Interviewer: A phenylalanine near the start of the target chain sits among side chains from two binder helices. The target is a SET domain-containing protein from unclassified Gammaproteobacteria, and its partner is a 79-residue minibinder.

Target: MNNIYFPPYFVVKNGIHGLGVFITADLKKGKIVFKMKGKMVNTPSRTSVQIGMNKHIEDNIAGHINHSCTPNVAVHRRMHYFICLRDIKEGEEIMFDYNQNEDMIAAPFICECCQKKIMGRKRPVKTQPKIRVAEHA

Starting binder: GLEPMMSAKEVYEKAKALGHENPIEYAHKYRKEWQRIMLEAKEAGNLRRFRRLPRQLLKFGKDLMKLQTRWLAEQRDRR

What kind of evidence do we have?

Designer: None of these binders has been made or assayed, so both structures and outcomes are predictions. That phenylalanine is the target's F6, and binder helices 2 and 3 supply nearly all the contacts.

Interviewer: Each step mutates the parent, meaning the best binder so far. What does E21→L/R31→I/K32→Y do?

Designer: It is predicted to be very harmful. In the parent, R31 hydrogen-bonds to the target backbone from F6 to P8, K32 forms a salt bridge with target E90, and loop residue E21 has no lasting contact. Isoleucine and tyrosine cannot reproduce those interactions, but the variant has no reliable placement, and no mutation can be singled out.

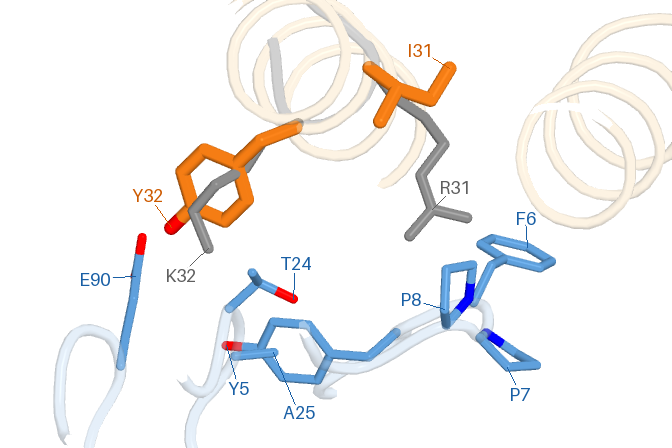
R31→I/K32→Y overlaid on the parent's pose near target F6, P8 and E90, with old side chains gray, new ones orange and target residues blue. Throughout, dashed lines are the polar contacts of just the one model drawn; the description keeps to bonds found in a majority of the models.

Interviewer: What about K42→E/L58→V?

Designer: That variant is less likely to bind, by the model. Binder position 42 only grazes the target either way. On helix 3, valine still meets target F6, though its shorter side chain may cover the ring less well.

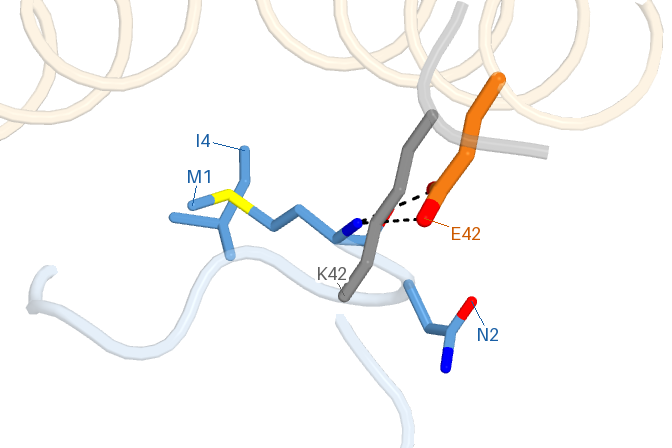
K42→E beside target M1, N2 and I4.

Interviewer: And E25→V/K32→Y?

Designer: The pair is predicted to be harmful. Both helix 2 positions still touch the target, but their salt bridges to its K13 and E90 disappear. Tyrosine's new packing against target I4 apparently cannot make up for the lost charge pairing.

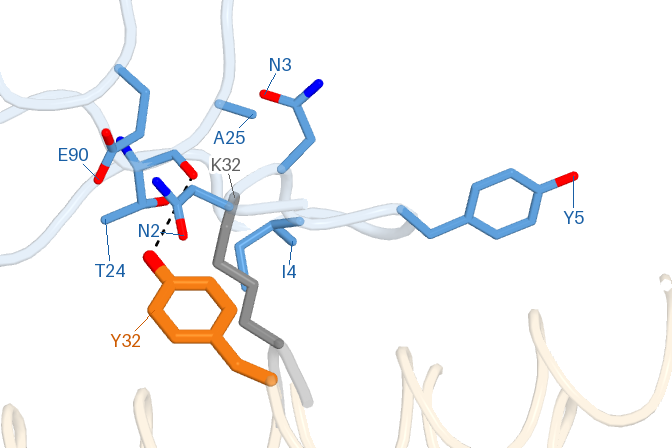
K32→Y among target I4, T24 and E90.

Interviewer: How does G61→R fare?

Designer: By the model, binding becomes less likely. The helix 3 glycine lies just off target P7 and P8. Arginine hydrogen-bonds to their backbone, but the binder shifts and its E25 loses the salt bridge to target K13, suggesting too little room for a long side chain.

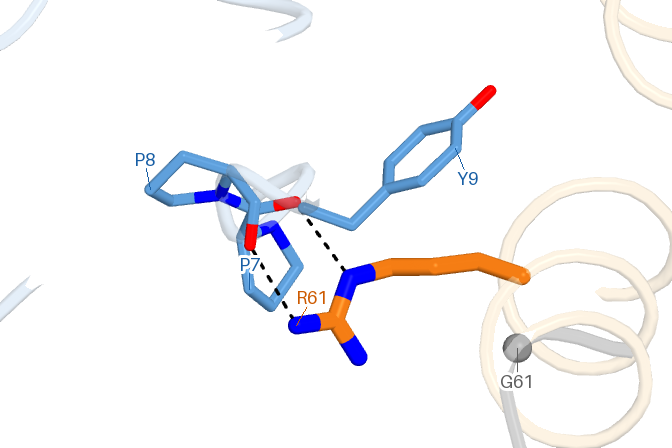
G61→R beside target P7, P8 and Y9.

Interviewer: What happens with L72→A?

Designer: It is predicted to be helpful, and this becomes the parent. Leucine on helix 3 rests against target V12 and H64, whereas alanine hydrogen-bonds to H64 through its backbone. Binder Q68 also gains contacts with target F10 and V11, so the smaller residue may let the helix settle closer.

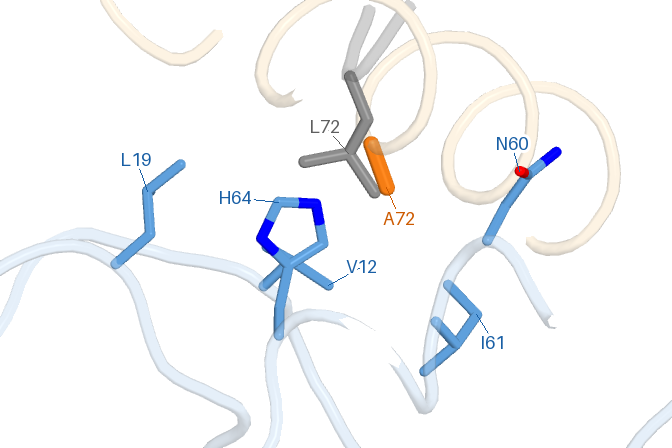
L72→A near target V12, N60 and H64.

Interviewer: On that parent, what does L58→M/M65→I give?

Designer: A design less likely to bind, by the model. Position 58 keeps touching target F6. Binder M65 spans target P8 and F10, while isoleucine reaches only P8, a plausible cost that this pair doesn't isolate.

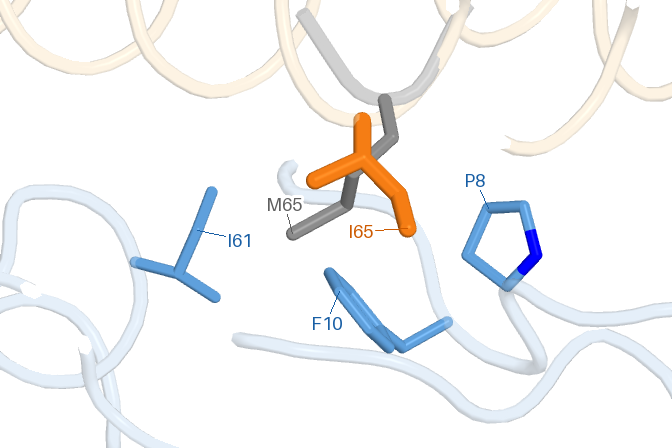
M65→I beside target P8, F10 and I61.

Interviewer: And L39→Y?

Designer: It is predicted to be harmless, with no gain, so the parent stays. Leucine on helix 2 skims target I4, and tyrosine hydrogen-bonds to that residue's backbone. The new bond may merely replace one with water.

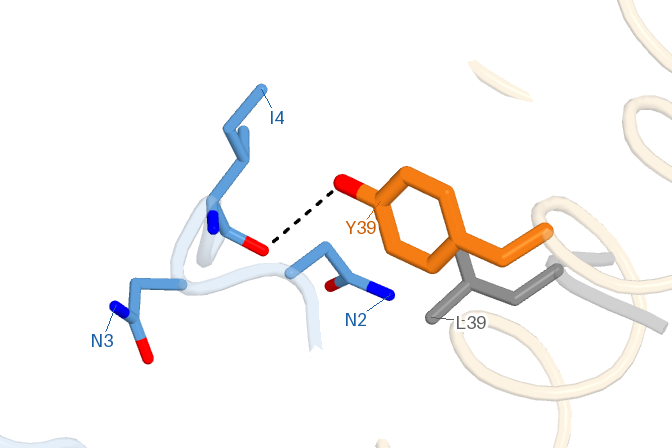
L39→Y near target N2, N3 and I4.

Interviewer: What about R76→K?

Designer: Binding is about as likely as before, by the model, and arginine stays. It contacts target T47 and pairs with E58, while lysine holds neither. These contacts at the end of helix 3 appear dispensable.

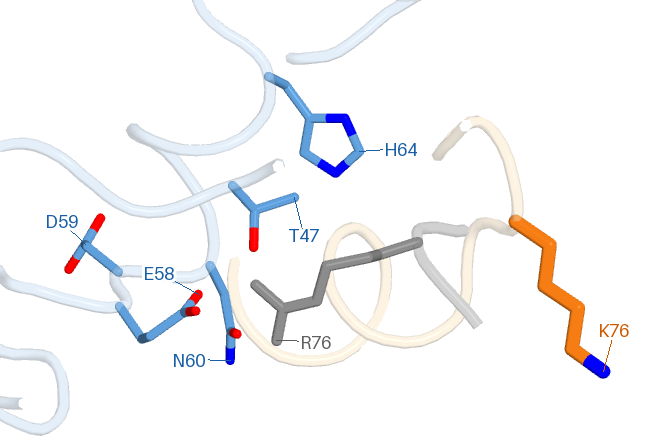
R76→K near target T47, E58 and N60.

Interviewer: How does M65→E/A73→K turn out?

Designer: This step is predicted to be harmful. Position 73 touches target N60 either way. Glutamate gives up methionine's packing against target P8 and F10, again suggesting that this patch suits a long, nonpolar side chain.

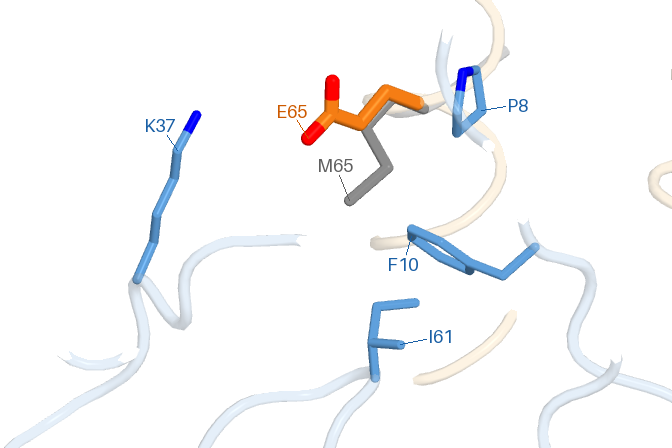
M65→E near target P8, F10 and K37.

Interviewer: And M38→Q/P54→E/Q75→E?

Designer: Together they make binding less likely, by the model. Binder position 38 lets go of target I4 and F6, and position 75 nearly leaves target L19, although the new E54 meets F6. Added polarity beside hydrophobic residues may be the problem.

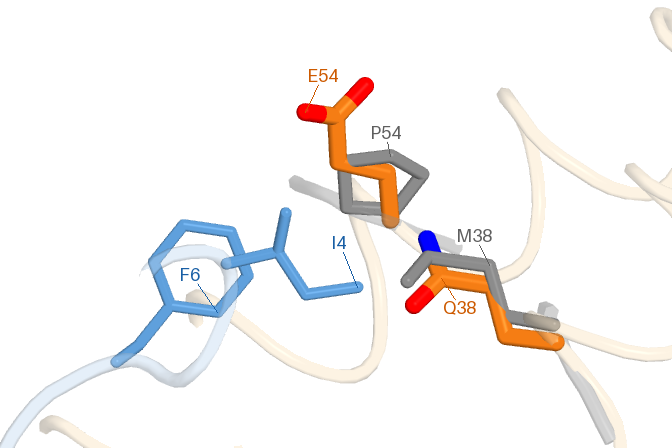
M38→Q/P54→E around target I4 and F6.

Interviewer: What comes of E25→W/H28→L/A72→T?

Designer: The combination is predicted to be very harmful. Tryptophan forfeits the salt bridge to target K13, and leucine loses histidine's hydrogen bond to the target's F10 backbone. Threonine adds contacts, including target V12 and I61, but these seem not to repay the lost polar pairing.

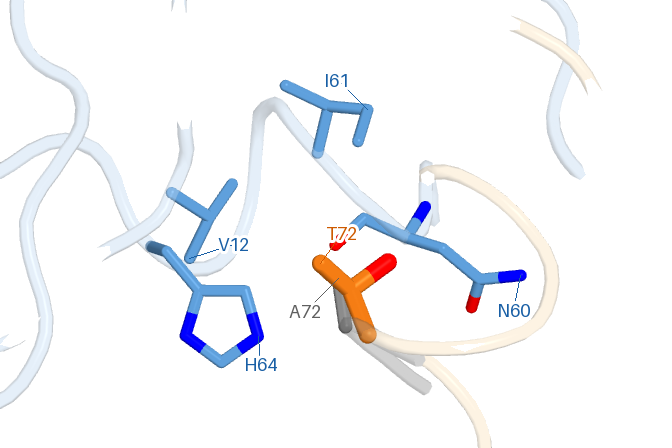
A72→T among target V12, N60, I61 and H64.

Interviewer: And L39→S/P54→D/A72→G?

Designer: That design is far less likely to bind, by the model. The mutated positions' own contacts hardly explain it, since 39 and 54 are marginal and glycine keeps the bond to target H64. Packing elsewhere on target I4, F6 and K13 thins, perhaps because serine and glycine loosen the helices.

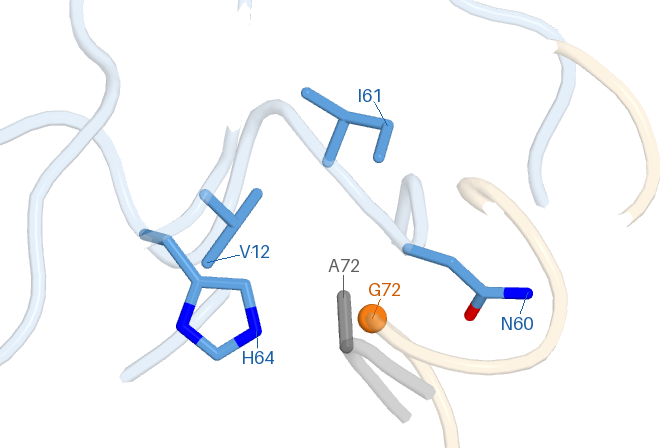
A72→G near target V12, I61 and H64.

Interviewer: What does Q68→S/A72→Q do?

Designer: It is predicted to be severely harmful, leaving no trustworthy pose. The parent's Q68 hydrogen-bonds to the target backbone at F10 and V12. Serine is probably too short for that, and glutamine may crowd alanine's spot beside target H64.

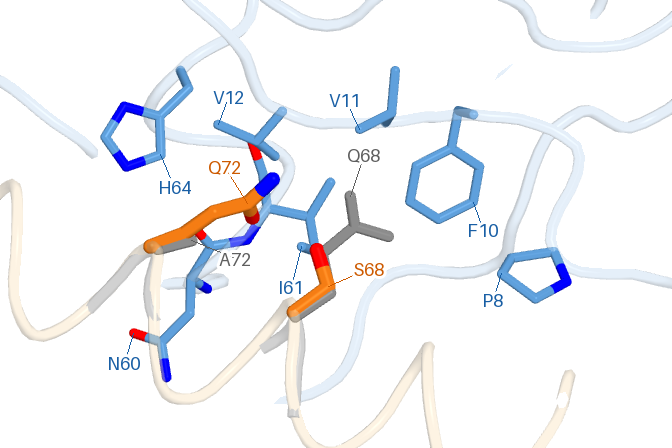
Q68→S/A72→Q overlaid on the parent's pose near target F10, V12 and H64.

Interviewer: How about G61→Q/Q68→F/Q75→M?

Designer: By the model, binding is much less likely, and the placement is again uncertain. Phenylalanine cannot supply Q68's hydrogen bonds, though bulk at 61 beside target P8, or the change at 75 beside target L19, could contribute.

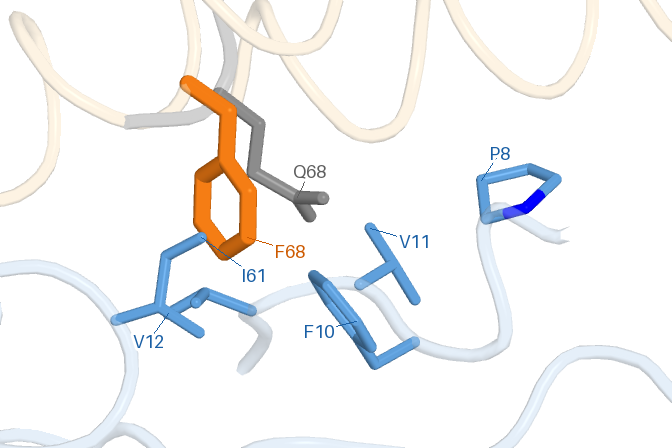
Q68→F near target F10, V11 and V12.

Interviewer: And L39→A/L58→R/T69→N?

Designer: These are predicted to be helpful, and all three carry forward. Threonine simply leans on target N60, whereas N69 adds hydrogen bonds through both side chain and backbone. Arginine keeps the contact with target F6, and alanine stays peripheral. The new bonds are a plausible cause, but the mutations arrive together.

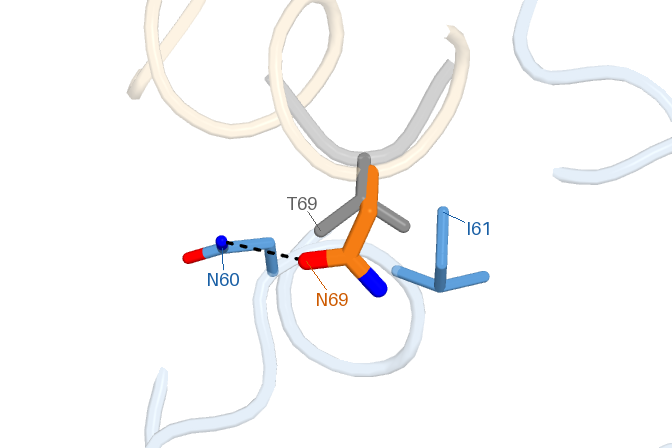
T69→N beside target N60 and I61.

Interviewer: From there, what about K42→L/N69→M?

Designer: The result is less likely to bind, by the model. Leucine picks up target M1 and methionine adds target I61, but the side-chain hydrogen bond to target N60 goes. That amide seems to prefer a polar partner.

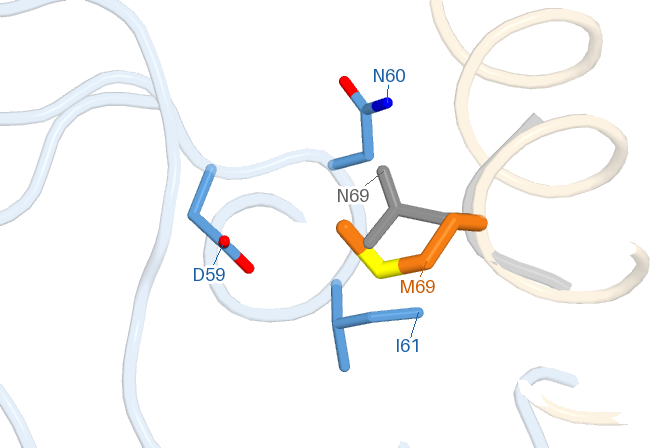
N69→M beside target D59, N60 and I61.

Interviewer: What happens with R31→F/R79→K?

Designer: This variant is more likely to bind, by the model, and becomes the parent. Phenylalanine trades arginine's backbone hydrogen bonds for packing against target F6, P7 and P8, while binder Q35 gains bonds to the target backbone at Y5 and F6. Aromatic rings sit well against prolines, which may distinguish this from the earlier isoleucine. Terminal K79 only brushes target R46, so F31 is the likelier contributor, though it isn't isolated.

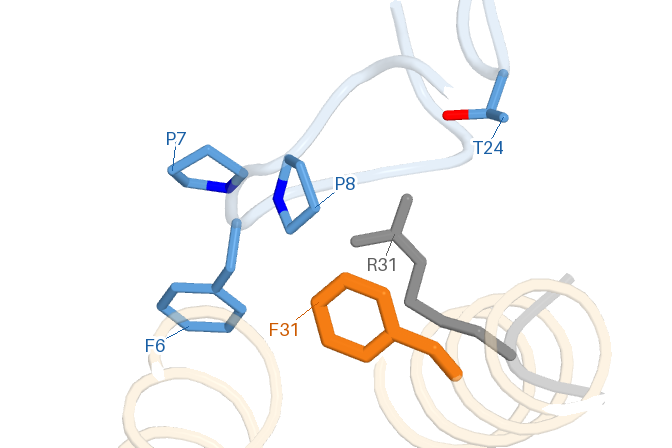
R31→F beside target F6, P7 and P8.

Interviewer: And Q68→Y?

Designer: It is predicted to be very harmful on its own, and no dependable pose remains. Glutamine fits against target F10, V11, V12 and I61 while bonding to the strand's backbone. Tyrosine is probably too bulky, and its hydroxyl cannot copy an amide's geometry.

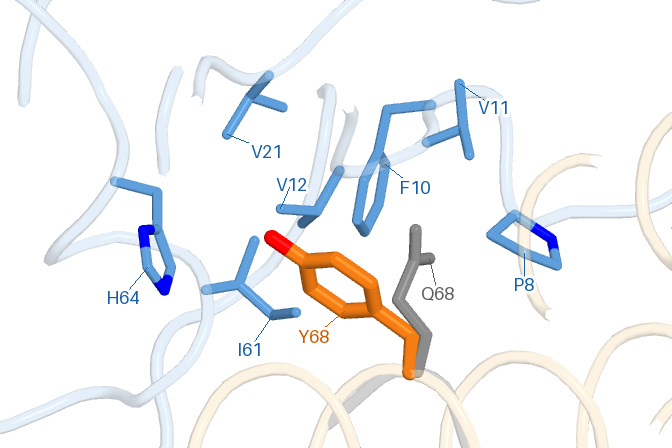
Q68→Y overlaid on the parent's pose near target F10, V12 and I61.

Interviewer: Which design comes out best overall?

Designer: The one carrying R31→F/L39→A/L58→R/T69→N/L72→A/R79→K. By the model, it is far more likely to bind than the starting binder, and its interface is predicted with confidence.

Final binder: GLEPMMSAKEVYEKAKALGHENPIEYAHKYFKEWQRIMAEAKEAGNLRRFRRLPRQLRKFGKDLMKLQNRWAAEQRDRK

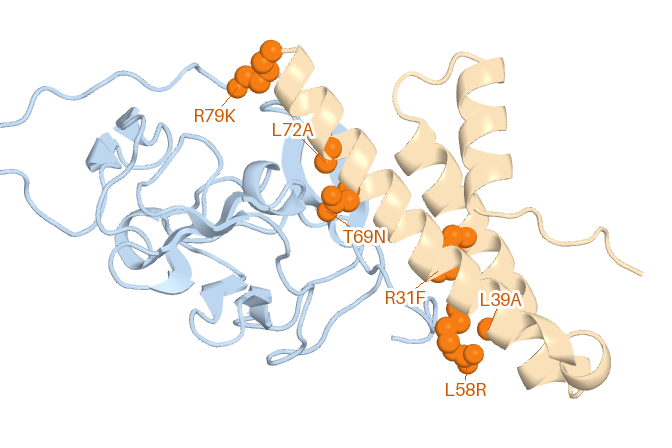
The final complex, with the target pale blue, the binder pale orange and side chains that differ from the start as orange spheres.

Interviewer: So what does this target want from a binder?

Designer: The predictions favor glutamine at binder position 68, bonded to the target strand at F10 and V12, with a small alanine at 72 and asparagine at 69 facing target N60. They favor nonpolar cover from target F6 to F10, supplied by an aromatic ring at 31 and methionines at 38 and 65. Alongside, they keep binder H28 on the strand, and E25 and K32 paired with target K13 and E90.

They disfavor replacing Q68, adding bulk at 61, making 38 or 65 polar, and removing those salt bridges. Single mutations support the preferences at 61, 68 and 72, while the rest are inferred from combined steps.